A minibinder for a START-like domain-containing protein from Prevotella

One lysine on a helix of the target does an unusual amount of work. A single charged side chain at the edge of an otherwise rather nonpolar helical face, it is met by the binder in three ways: by an acid, by an aromatic ring and by a hydrogen bond from the backbone. The target is a START-like domain-containing protein from Prevotella, and the binder is a minibinder of 86 residues. The structures and the verdicts on binding given here are all computed; none of them has been measured.

Target sequence: MSRKIELEYELKTHSGSAVWTLISTPIGMMKWLADEVTLEGETATFVWGDPLREHDTHTATVIEMVKNSHIRLHWDSSDSDAYWEIRMFHSEIAGNYHLAVTDFTEDDEPEDLVRIWDQNIDRLHRITGV

Starting design: MTSDEFIEAMLKKKAEPVSLEEYLRLFGELVENYLAARARLEAAREATEDEEEREELDEALDELFVKFDGYVFLFGKYFRRYILNQ

Predicted complex (target, then binder):
């Protein structure tokens, strides 16, 4: 049984369009999420590592992509209803943006997946300043 | 070949090696295109008194910058892979 995790991260930026570009486009996602990203039709491909050496390649189907809202993927290797989602939303009080991440793990160590997301978001902050 | 065509090739993992001279020409074109596009949007932003139009132009400027910064990052990855480390 896959286990759902839900995480929320605060960003400093007030720019919805900057956030949307970073979470929904190959060139945006390649800065912080994966080493290589392609989106062709409804198929997304993510590569971690050097493709000429050790690497992991994962393909996904884009289930939903709503501008300035969220992107949801289903990994092609999964036979469950598990999904991967990044949702952005605006803080009404502070005016800055937040990311809500939904992901799934198949094992009893959800802390590893949380650590991976913490590292992804740390890269996002470091590389883009958002 | 234009910088836009080169970028597309890199994103699709179909970019062939180019000389250092051609790489620098392509990067220069990317920068020139960005600066020209930024200048046009900034001029339009300064010219309008419509608050909604200013907000739309601010969003366009943000998108332009995020994409440009991403393309610079992509050029850096290409340089390391094909120019510096090969």
């Amino acid at each position: 049984m896959s286990r759902k995790i839900e995480l929320e991260y605060e960003l400093k930026t007030h720019s919805g369009s900057a956030v949307w570009t970073l979470i929904s486009t190959p060139i945006g996602m390649m800065k912080w999420l994966a080493d290589e990203v392609t989106l062709e039709g409804e198929t997304a491909t993510f590569v971690w590592g050097d493709p000429l050496r050790e690497h992991d390649t994962h393909t996904a189907t884009v289930i939903e992509m709503v501008k300035n809202s969220h992107i949801r993927l289903h990994w092609d290797s999964s036979d469950s209803d598990a999904y991967w989602e990044i949702r952005m939303f605006h803080s009404e009080i502070a005016g800055n943006y937040h990311l809500a991440v939904t992901d799934f793990t198949e094992d009893d160590e959800p802390e590893d997946l949380v650590r991976i997301w913490d590292q992804n978001i740390d890269r996002l902050h470091r590389i883009t300043g958002v | 070949m234009t910088s836009d065509e080169f970028i597309e090739a890199m994103l699709k993992k179909k970019a062939e090696p180019v000389s250092l001279e051609e790489y620098l020409r392509l990067f220069g074109e990317l920068v020139e295109n960005y600066l020209a596009a930024r200048a046009r949007l900034e001029a339009a932003r300064e010219a309008t008194e419509d608050e909604e139009e200013r907000e739309e132009l601010d969003e366009a400027l943000d998108e332009l910058f995020v994409k440009f910064d991403g393309y610079v990052f992509l050029f850096g990855k290409y340089f390391r892979r094909y120019i510096l480390n090969q």

The lysine is the target's Lys31. In the starting design, binder Asp69 forms a salt bridge with it, Phe73 lies against it, and the backbone of Val66 hydrogen-bonds to it. All three belong to the binder's helix 3, which supplies most of the interface. Tyr71 and Leu74 cover the target's Ile27, Val66 also sits over Ala18, Thr21 and Leu22, and Asp62 hydrogen-bonds to Ser15. At the other end of the site, Lys13, in a loop, and Arg81 both form salt bridges with the target's Glu36, while the side chain of Lys77 hydrogen-bonds to the backbone of Asp35.

The first variant carries Val66Tyr/Lys77Arg, and the result is a predicted loss. Val66 fills a small nonpolar patch formed by Ala18, Thr21 and Leu22, and Lys77 reaches the backbone of Asp35. In the variant neither new side chain can be placed reliably. Tyrosine is much larger than valine and may not fit the patch, whereas arginine at least keeps the positive charge of lysine. The two mutations came together, so the loss cannot be assigned to either.

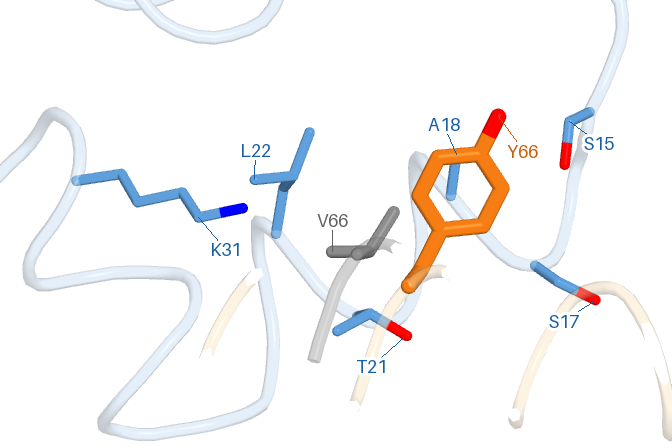
Val66Tyr in close-up, with the old side chain in gray, the new one in orange and the target's Ser15, Ser17, Ala18, Thr21, Leu22 and Lys31 in blue. Throughout, dashed lines are the polar contacts of just the one model drawn; the description keeps to bonds found in a majority of the models.

Glu63His, tried on the same working design, underperforms in silico. Glu63 sits on helix 3 and only grazes the target's Ser17 and Thr21, so there is little contact to lose. The histidine has no dependable position in the model, and the contacts do not explain the result.

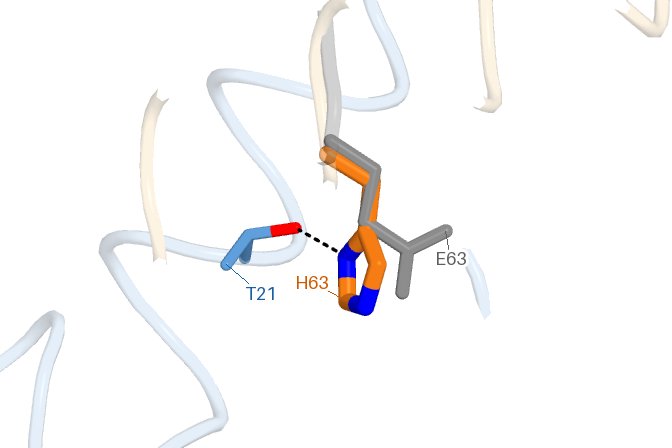
Glu63His beside the target's Thr21.

Arg81Gln leaves the modelled interaction essentially unchanged, and the working design stays as it was. Arg81, near the end of helix 3, pairs with the target's Glu36 and lies against Pro51 and Leu52. Glutamine has no charge to offer Glu36 and settles into no lasting contact. The salt bridge therefore seems to contribute little in this setting, perhaps because Lys13 also serves Glu36.

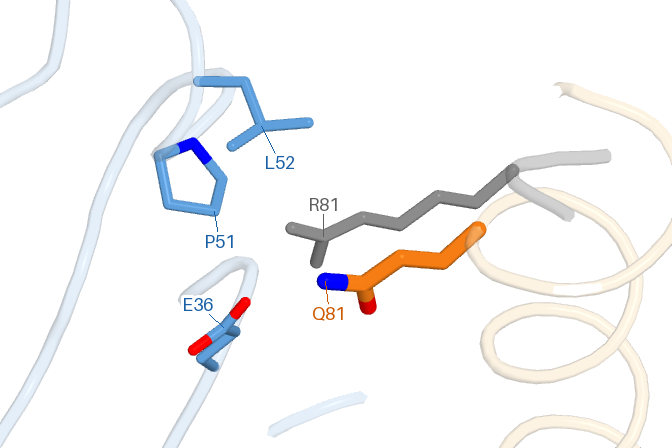
Arg81Gln near the target's Glu36, Pro51 and Leu52.

Leu11Met is computed to be favorable, and the working design now carries it. Leu11, on helix 1, makes only glancing contact with Ile27, Met30, Val37 and Thr38 of the target. Met11 lies firmly against Pro26, Ile27 and Met30. Methionine's longer, flexible nonpolar chain probably suits this greasy surface better. Around it, Asp62 gains a hydrogen bond to Ser17 and Lys67 reaches Ile27, while the backbone hydrogen bond from Glu59 to Ser17 disappears.

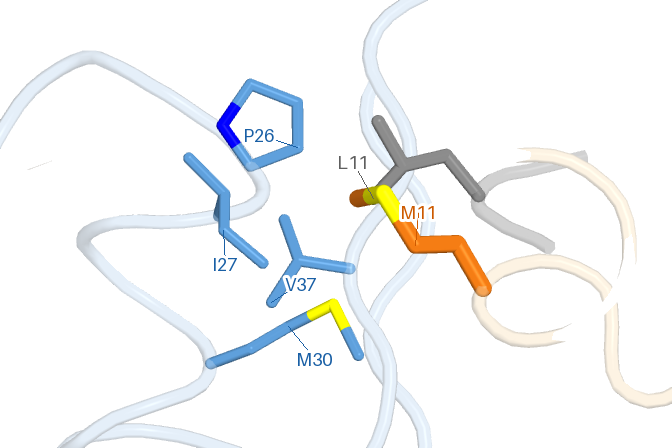
Leu11Met against the target's Pro26, Ile27, Met30 and Val37.

Met11Glu, at the same position, brings a large predicted loss. The methionine's contacts with Pro26, Ile27 and Met30 are replaced by a side chain the model cannot place with confidence. A likely reason is that a negative charge gains nothing from three nonpolar neighbors and pays to give up water.

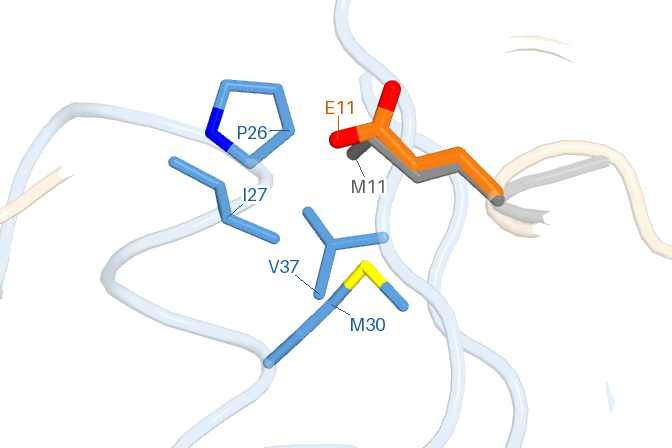
Met11Glu laid onto the earlier design's pose, with the target's Pro26, Ile27, Met30 and Val37.

The next variant combines Glu63Asp/Val66Lys, and the modelled interaction becomes far weaker. Glu63 merely skims Thr21, while Val66 covers Ala18, Thr21 and Leu22. Neither replacement has a trustworthy position. Lysine puts a charge where a compact nonpolar side chain had been, which may well be costly, but the pairing leaves the share of each mutation open.

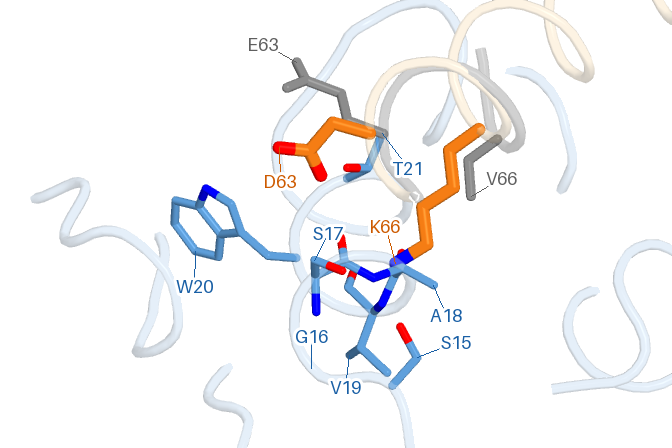
Val66Lys and Glu63Asp laid onto the earlier design's pose, with target residues Ser15 to Thr21.

Met11Lys is computed to be strongly unfavorable. Again the contacts with Pro26, Ile27 and Met30 give way to a side chain without a dependable position. Lysine is about as long as methionine, so length alone is not enough here; together with the glutamate variant, this suggests that the site rejects charge of either sign.

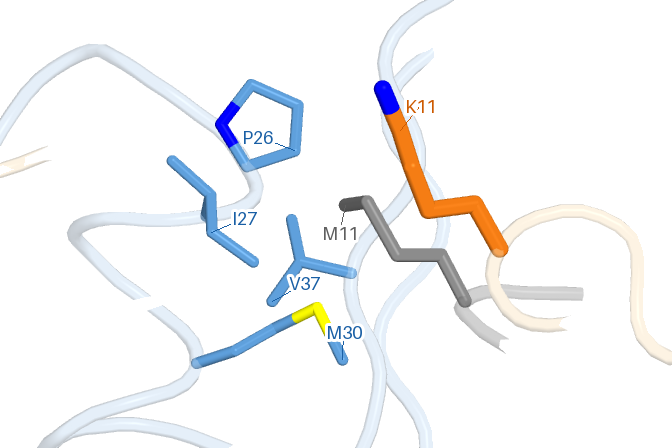
Met11Lys with the target's Pro26, Ile27, Met30 and Val37.

Gly70Asp underperforms in silico, even though it adds contacts. Gly70, on helix 3, comes only lightly near Ile27 and Lys31. The aspartate lies against Ile27 and forms a salt bridge with Lys31, a residue already paired with binder Asp69. But the binder shifts on the target. Phe73 gains Met30 and Lys77 gains a salt bridge with Glu36, while Met11 loses Pro26 and Met30, and Lys13 no longer rests against Glu36. The lost nonpolar contact at Met11 may outweigh the new charge pairs.

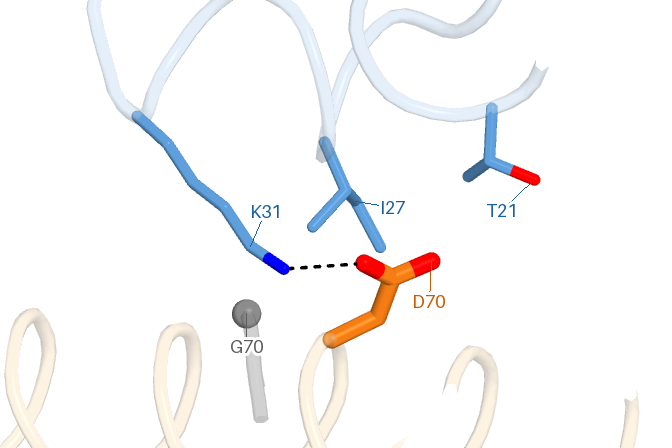
Gly70Asp with the target's Thr21, Ile27 and Lys31.

Lys67Gly, still on the working design with Met11, produces a large predicted loss. Lys67 lies along Thr21, Thr25 and Ile27 of the target. Glycine has no side chain to cover them, and it also tends to loosen a helix, so either effect could contribute.

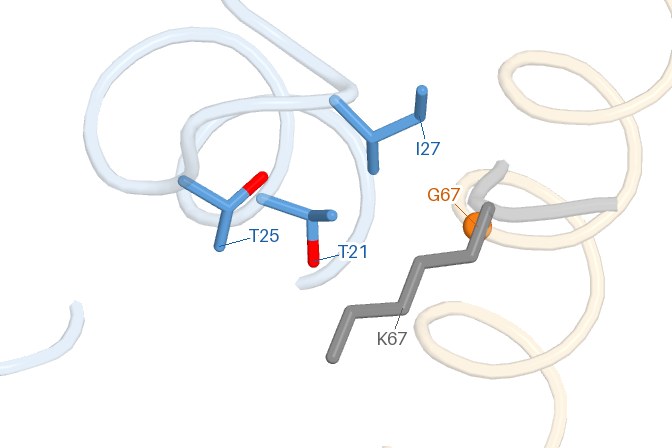
Lys67Gly with the target's Thr21, Thr25 and Ile27.

Glu59Val/Asp62Gly makes the modelled interaction far weaker. Glu59 rests against Ser17 and forms a salt bridge with the target's own Lys67, and Asp62 hydrogen-bonds to Ser15 and Ser17. Neither valine nor glycine can replace these polar contacts through its side chain, and neither residue is placed with confidence. Which of the two losses matters more cannot be told from this pair.

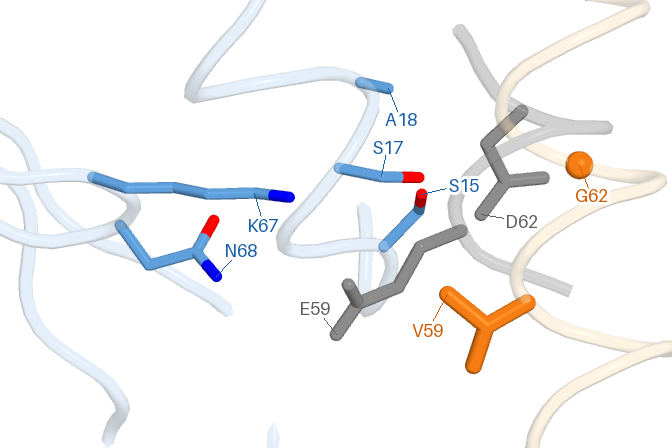
Asp62Gly and Glu59Val with the target's Ser15, Ser17, Ala18, Lys67 and Asn68.

Glu59Ala outperforms the working design in silico and is carried forward. The salt bridge to the target's Lys67 is gone, as is the hydrogen bond from Asp62 to Ser17, but the backbone at Ala59 now hydrogen-bonds to Ser17. The bridge was apparently worth little, and a small side chain may simply be easier to accommodate beside this serine.

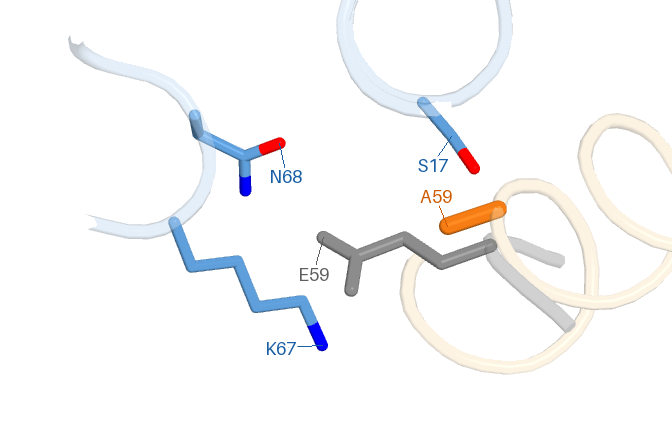
Glu59Ala with the target's Ser17, Lys67 and Asn68.

Phe73Tyr makes no real difference to the prediction, so Phe73 stays. Both side chains lie against the target's Lys31, and in the variant Arg81 also pairs with the target's Asp50. The simplest reading is that the aromatic ring is what counts at this position, and the added hydroxyl brings no evident benefit.

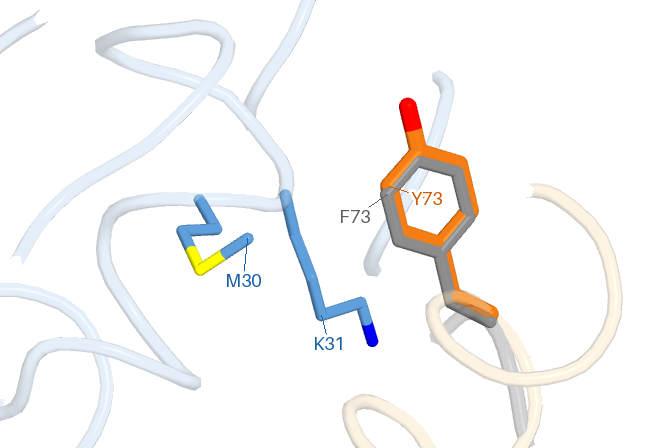
Phe73Tyr with the target's Met30 and Lys31.

Lys67Leu gives a predicted gain, and the working design takes it up. The lysine touches Thr21 and Ile27; the leucine keeps only Thr21, while Arg81 comes to rest against Leu52. The contact count does not account for the improvement. A plausible reason is that leucine covers this surface without a charge that must be stripped of water.

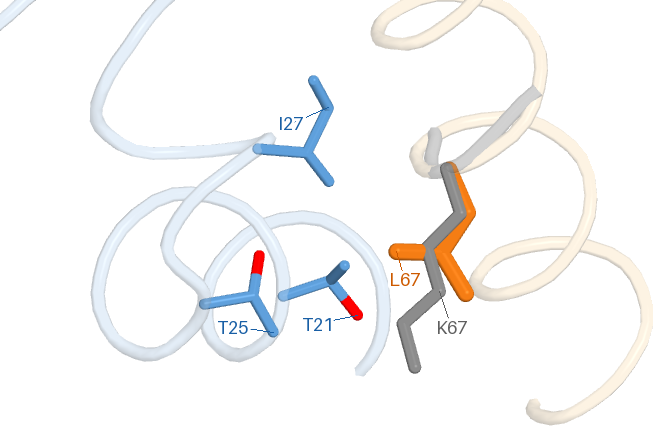
Lys67Leu with the target's Thr21, Thr25 and Ile27.

Ala59Glu, which restores the original residue at that position, is computed to be unfavorable. The backbone hydrogen bond to Ser17 survives and the glutamate even lies against that serine, but its earlier salt bridge to the target's Lys67 does not return. The added bulk and charge seem to earn nothing, in line with the gain seen when they were removed.

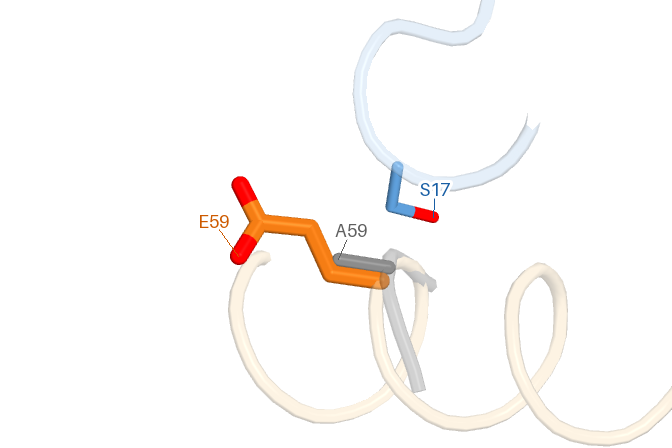
Ala59Glu with the target's Ser17.

Met11Ile/Lys13Ile causes a large predicted loss. Met11 had covered Pro26, Ile27 and Met30, and Lys13 had lain against Glu36 and Pro51 and paired with Glu36. Neither isoleucine keeps a lasting contact. Ile7 moves onto Ile27 and Lys14 pairs with Glu36, which evidently does not compensate. Isoleucine is shorter and stiffer than methionine, and it cannot replace lysine's charge, but the two effects are not separated.

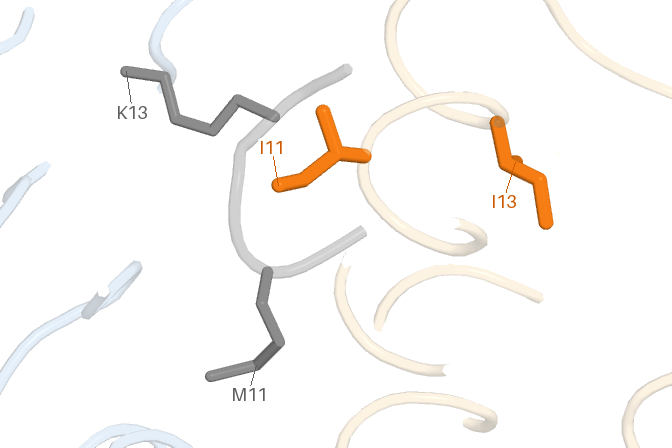
Met11Ile and Lys13Ile, with the old binder laid onto the new pose; no target residue is close enough to be drawn.

Glu63His/Ile83Val outperforms the working design in silico, and both mutations are kept. Glu63 had only skimmed Ser17 and Thr21, whereas His63 hydrogen-bonds to Thr21 and lies against it. Residue 83 touches nothing on the target before or after. Elsewhere, Tyr78 gains a hydrogen bond and Arg81 a salt bridge, both to Glu36, and Arg81 leaves Leu52. The new histidine contact may help, but Glu63His alone was unfavorable in the starting design. The surroundings have since changed at positions 11, 59 and 67, so neither the background nor Ile83Val can be ruled out as the reason.

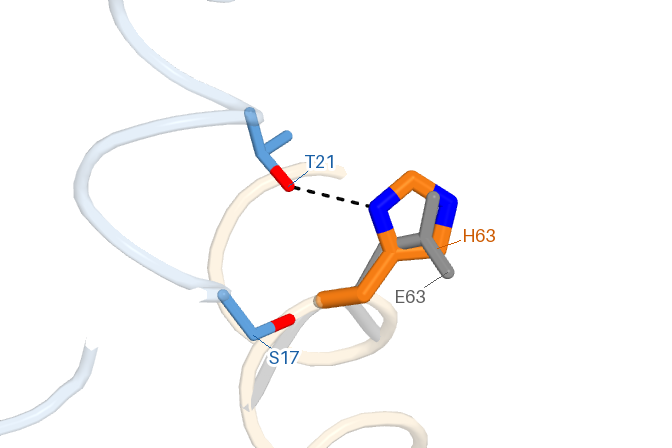
Glu63His with the target's Ser17 and Thr21.

This variant is the best design overall, with a large computed improvement over the start and a confidently modelled interface. It differs from the start by Leu11Met, Glu59Ala, Glu63His, Lys67Leu and Ile83Val.

Final design: MTSDEFIEAMMKKKAEPVSLEEYLRLFGELVENYLAARARLEAAREATEDEEEREELDAALDHLFVLFDGYVFLFGKYFRRYVLNQ

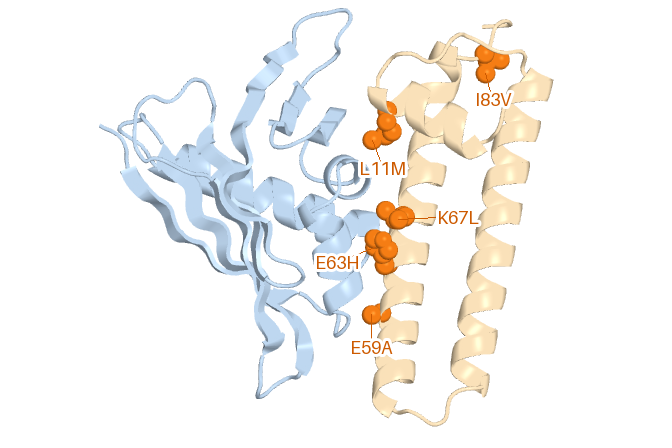
The whole final complex, with the target in pale blue, the binder in pale orange and the side chains that differ from the start as orange spheres.

For this target, the predictions favor a nonpolar core with a few well-placed polar contacts around it. Position 11 wants a long, flexible, uncharged side chain against Pro26, Ile27 and Met30: methionine is preferred to leucine, and glutamate and lysine are strongly disfavored. Isoleucine failed there only alongside a change at Lys13. Position 67 favors leucine over lysine over Thr21, and glycine is to be avoided. Position 66 appears to need a compact nonpolar residue such as valine, though tyrosine and lysine were each tried with a second mutation.

Beside Ser17, position 59 favors small alanine over glutamate, a preference seen in both directions. Position 73 needs an aromatic ring against Lys31, and phenylalanine and tyrosine serve equally. Gly70 is best left alone: a second acid near Lys31 adds a salt bridge but disturbs the pose. Asp69, Tyr71 and Leu74 hold Lys31 and Ile27 throughout but were never varied, so their importance is only presumed.

Around the rim, more charge does not reliably mean a better prediction. Arg81 could lose its bridge to Glu36 without penalty in the starting design. Asp62, Lys13 and Lys77 make sensible polar contacts with Ser15, Glu36 and Asp35, and keeping them is prudent, but they were changed only in company. Histidine at position 63 suits Thr21 in the final setting, with its own contribution still unproven. The main things to avoid are charge against the Pro26, Ile27 and Met30 surface, glycine in the part of helix 3 that covers Thr21, and new polar contacts bought at the expense of nonpolar ones.